Editing a minibinder against a SET domain-containing protein

The target is a SET domain-containing protein from Planctomycetia: MWGFFVSEPGRGRLEPGGSNRMGTNQPDLIVRKVRGMGRGVFAGRAFRKGEVIEVCPVVRIEPTPTGSLGSLDHYVFKWGTNGSLAVALGYGSLYNHSAVANARFSPRLAKDDIVFRASRDIAAGEQILIDYEWTEDDYAAFRSPAK

The starting design is a 66-residue minibinder: SKEEAAKEAVAKYGTPEAFRAELSGLFRQLMPMFSKQFPGMPLEEIDRRLRILIDTMMRNFEDELQ

In silico complex, binder last:
Amino acid sequence: MWGFFVSEPGRGRLEPGGSNRMGTNQPDLIVRKVRGMGRGVFAGRAFRKGEVIEVCPVVRIEPTPTGSLGSLDHYVFKWGTNGSLAVALGYGSLYNHSAVANARFSPRLAKDDIVFRASRDIAAGEQILIDYEWTEDDYAAFRSPAK
Amino acid sequence: SKEEAAKEAVAKYGTPEAFRAELSGLFRQLMPMFSKQFPGMPLEEIDRRLRILIDTMMRNFEDELQ
Repeated sequence: MWGFFVSEPGRGRLEPGGSNRMGTNQPDLIVRKVRGMGRGVFAGRAFRKGEVIEVCPVVRIEPTPTGSLGSLDHYVFKWGTNGSLAVALGYGSLYNHSAVANARFSPRLAKDDIVFRASRDIAAGEQILIDYEWTEDDYAAFRSPAK
Repeated sequence: SKEEAAKEAVAKYGTPEAFRAELSGLFRQLMPMFSKQFPGMPLEEIDRRLRILIDTMMRNFEDELQ
């Protein structure tokens, strides 16, 4: 059974005492269907250029003999140089790719997290998009699954 | 792409029930590693944060069935 939190848009406004962000009751990040891309992450409020969108703790996963995590293969980051992988908590593994991105991610190996930050102003309602294609030392295994 | 991942999953598992069972099993096997890495985070909080990912993967699967 799907959880209520994800499966039901709307009805987010329960009672007056629950609002603490400008009275909108919108979460900062919203998952929505995107034609041709599967589901993506959308801004529930505006983010300014340079603003941190989310700091996502990551769960490190040791290298496997096959190099595969099965159904997770398209949702993981390479983590360091020893073949370890990482799954980001929260929304961190859910952003779609675009060469014309409005955000970027910055892995912090010593802290076991990823900082997601707006690379330009992002309006409420806009999809947040990451360019996963880095230079030769980037985390390419999951960001370019079938180019 | 996540759309391609969903197509592969539909081809392999066929039904939402089979795919959810796969995901549930996978994350259950990974949960001890999560708890060890985040000892100050309640198990319920780890589960809640992972559910965003799991539910989205299931939604992508269901979209491909249509």

All structures and effects described here come from computer prediction, and real binding may differ.

What happens with leucine in place of Arg20, phenylalanine in place of Leu23 and glutamate in place of Asp63? In the binder's second helix, Arg20 has no steady contact and Leu23 grazes target Ser71; in the third, Asp63 forms a salt bridge with target Arg39. The mutant is computed to be strongly unfavorable. Glu63 adds a bridge to target Lys33 and Phe23 packs on target Ser71 and Leu72, but binder Phe27 and Met57 lose contacts there, perhaps crowded out by the ring.

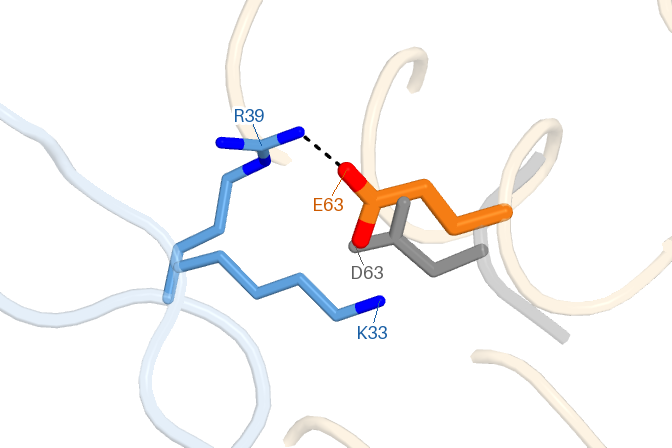
Glutamate in place of Asp63 near target Lys33 and Arg39, with the old side chain gray, the new one orange and target residues blue. Throughout, dashed lines are the polar contacts of just the one model drawn; a bond that most other predictions lack is treated as absent in the text.

How does the starting design take glutamine in place of Glu22, phenylalanine in place of Leu50 and threonine in place of Met58? Glu22 brushes target Ser71, Leu50 in the third helix rests on target Leu89, and Met58 has no steady partner. The result is computed to be unfavorable. Phe50 additionally reaches target Val59, so the contacts do not explain the setback.

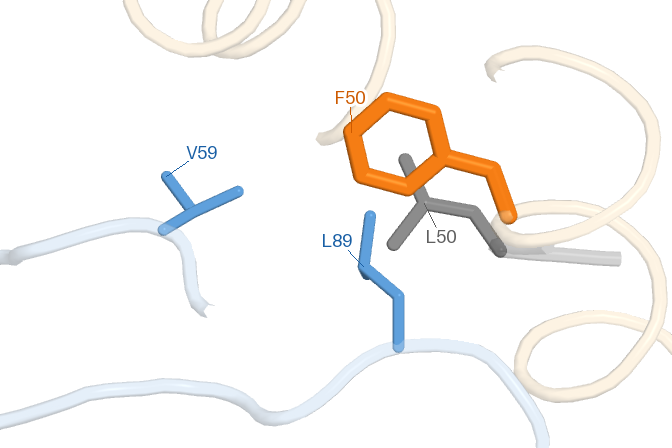
Phenylalanine in place of Leu50, with target Val59 and Leu89.

What about serine in place of Glu8, alanine in place of Ile54 and arginine in place of Glu62? Glu8, in the first helix, grazes target His74, Ile54 grazes target Trp2, and Glu62 has no steady contact. This combination is computed to be favorable and becomes the working design. The new side chains hardly meet the target, but binder Leu30 and Met41 gain packing on target Val87 and Leu89, so the benefit may be indirect.

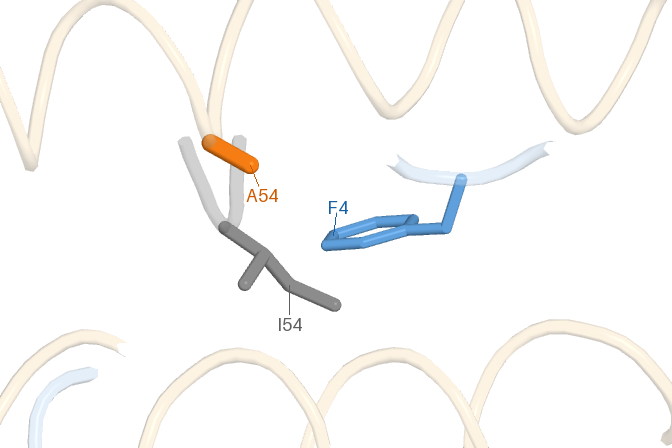
Alanine in place of Ile54, with target Phe4.

What follows from glutamine in place of Glu3, aspartate in place of Gln37 and proline in place of Arg48? Glu3 lies against target Gly36, and Arg48 has no steady partner. Gln37, in the second helix, hydrogen-bonds to target Asp112 and the backbone of target Val58 and Arg60. The edits are computed to be unfavorable. Gln3 adds target Met37, but the pose shifts and Asp37 holds no steady contact. Target Asp112 may repel it, and proline may disturb the third helix.

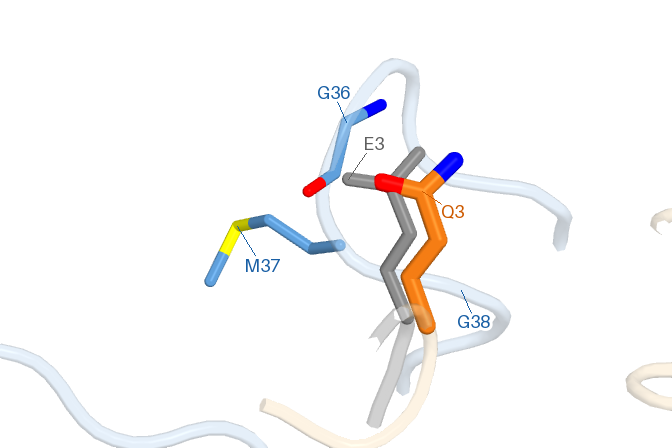
Glutamine in place of Glu3, with target Gly36, Met37 and Gly38.

How does a mutant fare with leucine in place of Phe27, valine in place of Phe34 and tryptophan in place of Leu53? Phe27 touches target Phe4 and Leu72; Phe34 covers target Val58, Val59 and Leu89; and Leu53, in the third helix, meets target Tyr75 and Leu94. It is computed to be unfavorable. Leu27 loses its partners, Val34 loses target Val58, and Trp53 trades target Leu94 for Leu72. The smaller side chains probably cover the hydrophobic surface less well.

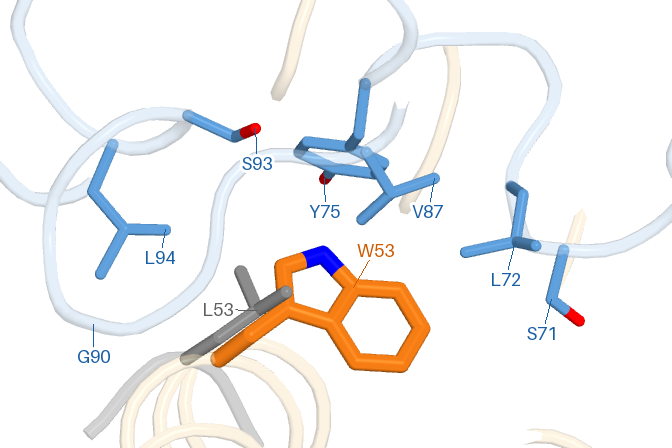
Tryptophan in place of Leu53, with target Leu72, Tyr75 and Leu94.

What comes of threonine in place of Glu3, aspartate in place of Ala5 and valine in place of Leu26? These residues touch target Gly36, His74 and, lightly, Leu72, respectively. The change is computed to be about neutral, and the working design stands. Thr3 hydrogen-bonds to the backbone of target Gly38, Asp5 keeps target His74, and Val26 packs on target Leu72, suggesting some latitude at these positions.

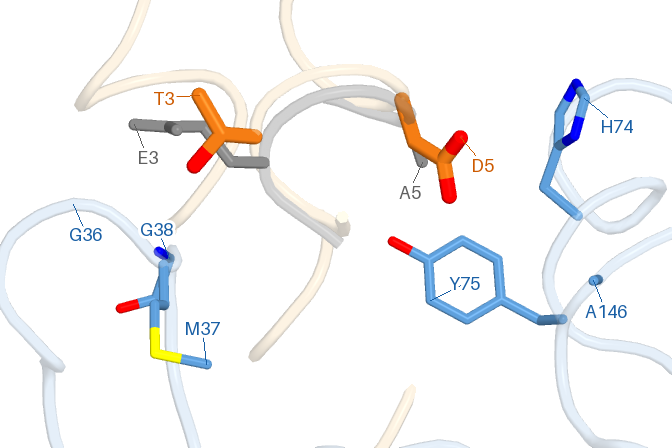
Threonine in place of Glu3 and aspartate in place of Ala5, with target Gly38 and His74.

What is the effect of proline in place of Ser1, lysine in place of Gln37 and isoleucine in place of Ala54? Ser1 has no steady contact, Gln37 has its hydrogen bonds to the target and packs on target Val59, and Ala54 skims target Phe4. The mutant is computed to be favorable and takes over as the working design. Pro1 and Ile54 contribute little contact, while Lys37 keeps target Val59 and forms a salt bridge with target Asp112. Binder Arg49 also gains a bridge to target Glu54. Charge pairing plausibly helps, though no edit is tested alone.

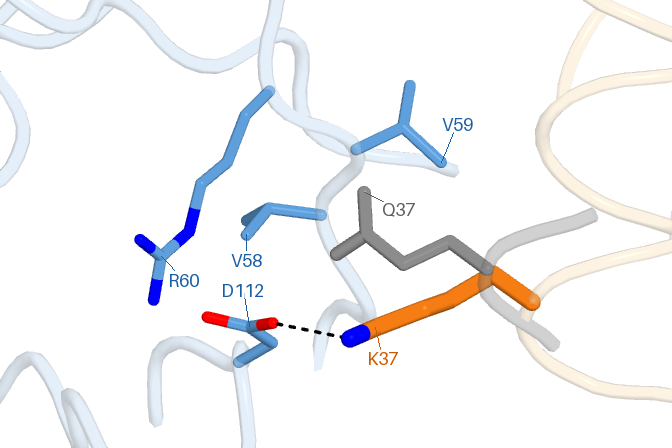
Lysine in place of Gln37, with target Val59 and Asp112.

How does the third helix respond to isoleucine in place of Thr56, valine in place of Met57 and tryptophan in place of Asp63? Thr56 packs on target Arg39 and Leu94, Met57 on target Ser71 and Tyr75, and Asp63 pairs with target Lys33 and Arg39. The outcome is computed to be highly unfavorable, with no reliable placement of the binder. Losing the acidic group and methionine's flexible reach could both matter.

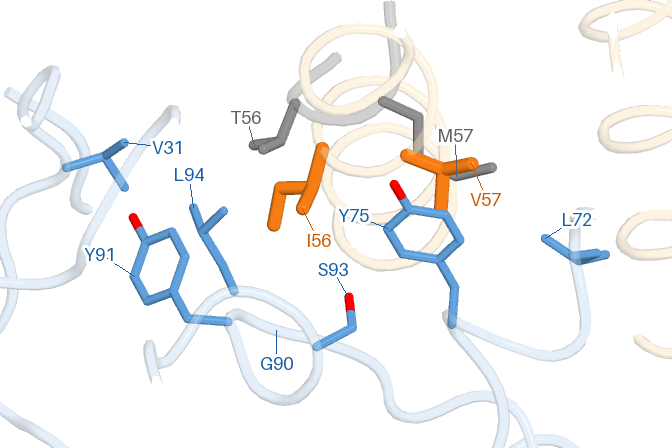
Isoleucine in place of Thr56 and valine in place of Met57, with target Leu72, Tyr75 and Leu94.

What about tryptophan in place of Met33, phenylalanine in place of Leu50 and methionine in place of Leu53? The old residues meet target Val59, Leu89 (lightly) and Tyr75, respectively. Together the edits are computed to be very unfavorable. Both rings pack on the same partners as before, but Met53 leaves target Tyr75 for Val87 and Leu89, and binder Glu22 loses target Ser71. Added bulk may seat the helices differently.

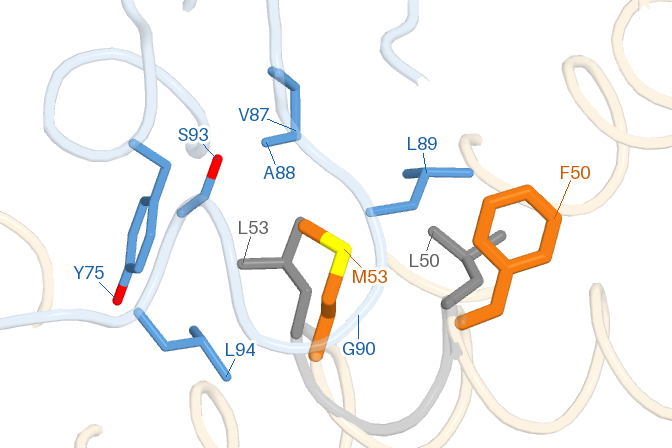
Methionine in place of Leu53 and phenylalanine in place of Leu50, with target Tyr75, Val87 and Leu89.

What happens with glutamine in place of Pro1, leucine in place of Arg49 and glutamine in place of Leu53? Pro1 grazes target His74 and the target's tail, and Leu53 rests on target Tyr75. Arg49, in the third helix, pairs with target Glu54, hydrogen-bonds to the backbone of target Val55 and packs on target Leu89. This mutant is computed to be strongly unfavorable. Leu49 packs on target Leu89 and Gly90, while Gln53 hydrogen-bonds to target Ser93 and the backbone of target Ala88. Those bonds apparently cannot make up for the lost salt bridge and leucine packing.

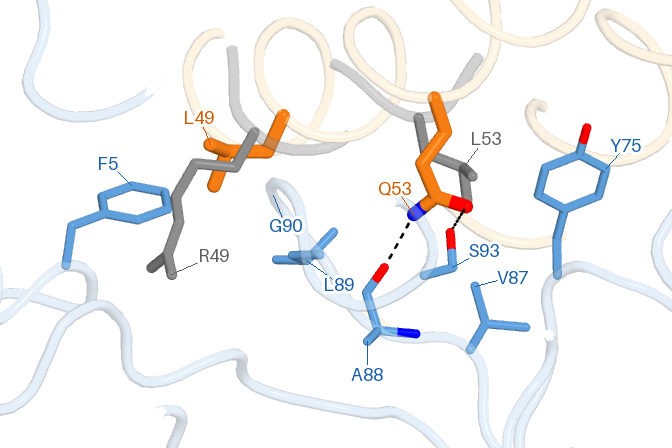
Leucine in place of Arg49 and glutamine in place of Leu53, with target Ala88, Leu89 and Ser93.

What results from valine in place of Ala5, leucine in place of Phe38 and glutamate in place of Leu53? Ala5 sits against target His74 and Tyr75, Phe38 in a binder loop covers target Pro57, and Leu53 meets target Tyr75. The effect is computed to be severely unfavorable, and the binder's position becomes uncertain. Burying a charge at position 53, among largely nonpolar neighbors, is one likely cost.

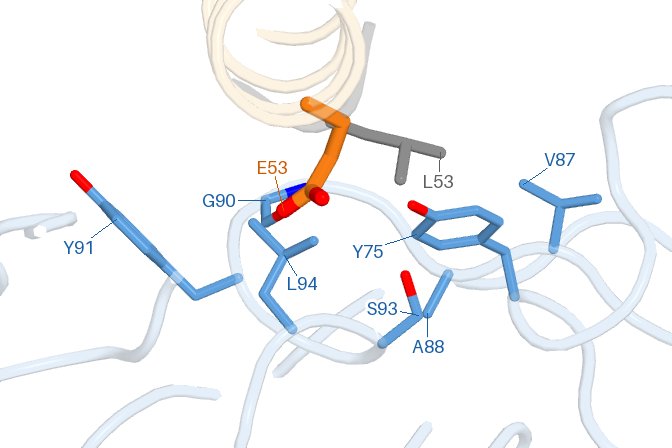
Glutamate in place of Leu53, laid onto the working design's pose, with target Tyr75, Val87 and Leu94.

How do isoleucine in place of Met41, leucine in place of Arg49 and glutamate in place of Arg59 fare? Met41, in the binder's loop, packs on target Pro57 and Leu89, Arg49 pairs with target Glu54, and Arg59 lies against target Arg39. They are computed to be unfavorable. Glu59 gains a salt bridge to target Arg39, but Leu49 cannot pair with target Glu54 and Ile41 only skims target Pro57. The losses seem to outweigh the gain.

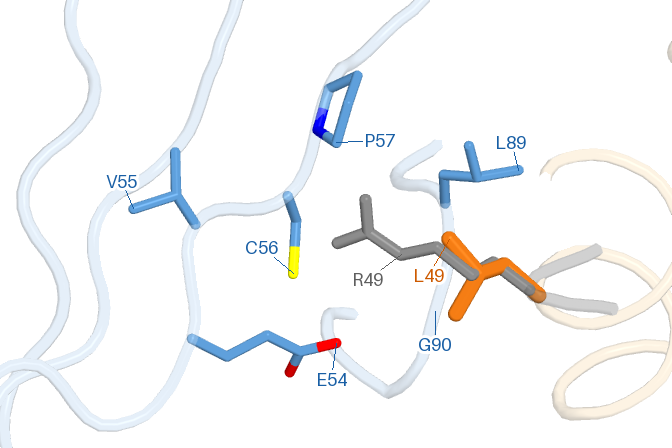
Leucine in place of Arg49, with target Glu54, Val55 and Leu89.

What follows from lysine in place of Glu3, isoleucine in place of Lys12 and phenylalanine in place of Ile52? Glu3 hydrogen-bonds to the backbone of target Met37, Lys12 brushes target Gly70, and Ile52 packs on target Gly90 and Tyr91. The set is computed to be highly unfavorable. Lys3 lacks that bond, Ile12 has no steady contact, and Phe52 reaches target Val31, Tyr91 and Leu94. The ring may displace the third helix, since binder Arg49 loses its salt bridge.

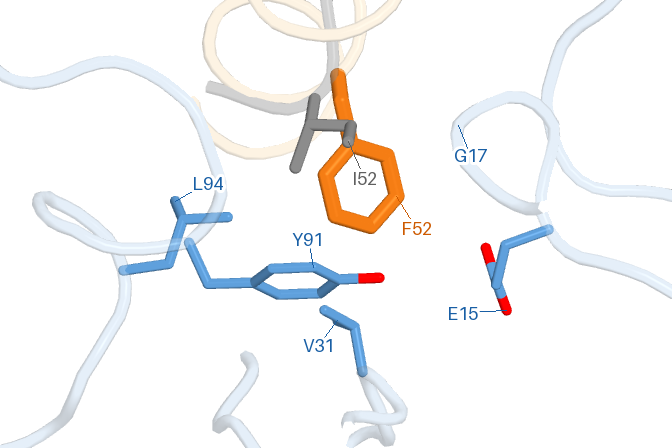
Phenylalanine in place of Ile52, the old binder laid onto the new pose, with target Val31, Tyr91 and Leu94.

What about arginine in place of Glu22, glutamate in place of Lys37 and leucine in place of Arg49? Glu22 hydrogen-bonds to target Ser71, while Lys37 and Arg49 pair with target Asp112 and Glu54. The mutant is computed to be very unfavorable, and no dependable pose emerges. Removing both positive partners and setting an acid near target Asp112 probably undermines the fit.

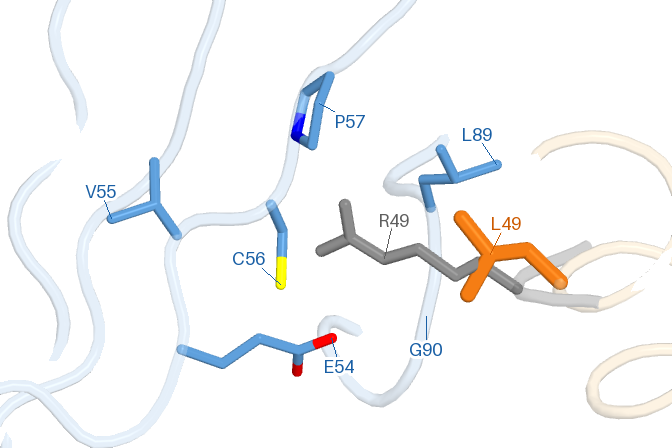
Leucine in place of Arg49, laid onto the working design's pose, with target Glu54 and Leu89.

What comes of tyrosine in place of Leu26, isoleucine in place of Met33 and isoleucine in place of Leu53? These residues pack on target Leu72, Val59 and Tyr75, respectively. The change is computed to be unfavorable. Tyr26 and Ile33 keep their partners, but Ile53 only grazes its surroundings and binder Glu22 loses target Ser71. Shape seems to matter at position 53, even between isomers.

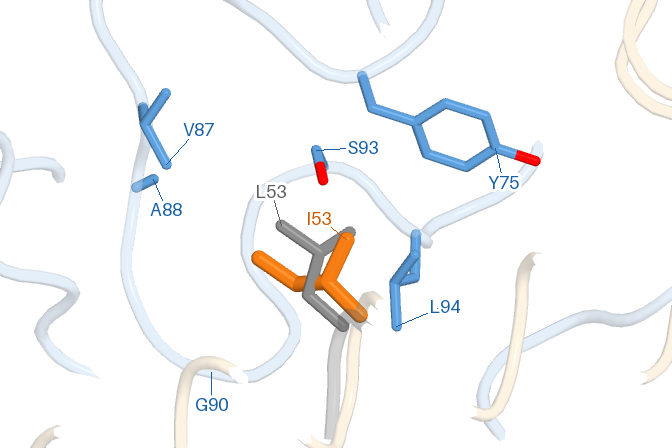
Isoleucine in place of Leu53, with target Tyr75, Ser93 and Leu94.

How does the working design take glutamine in place of Glu3, threonine in place of Leu26 and alanine in place of Arg59? The old side chains touch target Met37, Leu72 and Arg39, respectively. The result is computed to be essentially neutral, and the edits are not kept. All three contacts persist, and Thr26 adds a hydrogen bond to target Ser71. The original side chains appear dispensable.

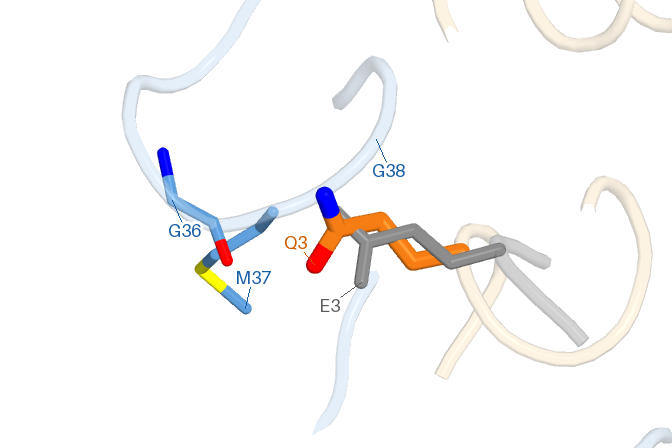
Glutamine in place of Glu3, with target Gly36, Met37 and Gly38.

What happens with arginine in place of Lys12, threonine in place of Glu22 and glutamate in place of Asp63? Lys12 brushes target Gly70, Glu22 hydrogen-bonds to target Ser71, and Asp63 bridges target Lys33 and Arg39. This mutant is computed to be unfavorable. Arg12 changes little, Thr22 has no steady contact, and Glu63 keeps only the bridge to target Arg39. The lost polar contacts may account for the decline.

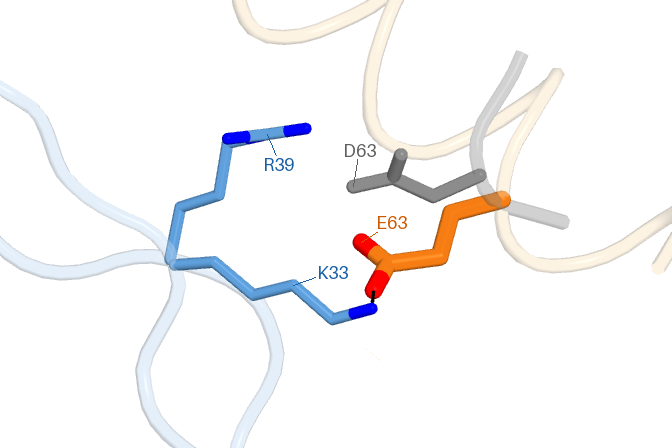
Glutamate in place of Asp63, with target Lys33 and Arg39.

The best design overall carries Pro1, Ser8, Lys37 and Arg62, with Ile54 restored. It is computed to be far more favorable than the start, with a confidently predicted interface: PKEEAAKSAVAKYGTPEAFRAELSGLFRQLMPMFSKKFPGMPLEEIDRRLRILIDTMMRNFRDELQ

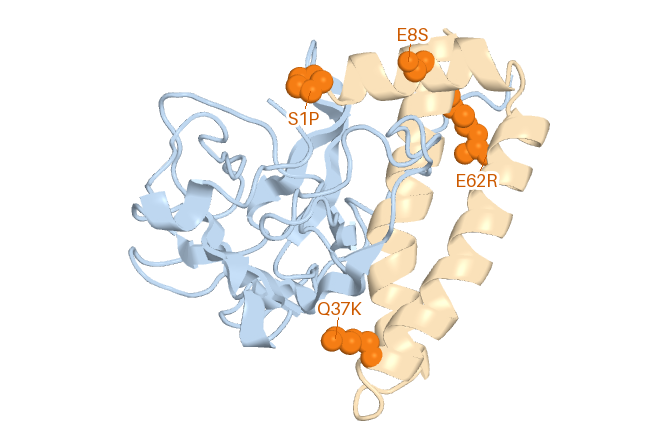
The final complex, with the target pale blue, the binder pale orange and side chains that differ from the start as orange spheres.

The predictions favor a hydrophobic contact surface supported by matched charges, although edits always come in groups and single roles remain inferred. Binder Met33, Phe34, Phe38 and Met41 together cover target Pro57 to Val59 and Leu89. Binder Ile52, Thr56 and Met57 meet target Tyr91, Leu94 and Tyr75, and every mutant replacing Leu53 fares worse. The favored charges are Lys37 for target Asp112, Arg49 for target Glu54, and Asp63 for target Lys33 and Arg39, while binder Glu22 hydrogen-bonds to target Ser71. Binder positions 3, 26 and 59 accept some smaller or neutral side chains. The predictions argue against an acid at binder position 37, leucine at 49, polar groups at 53, and new aromatic bulk at 23, 50 or 52, even when it adds contacts.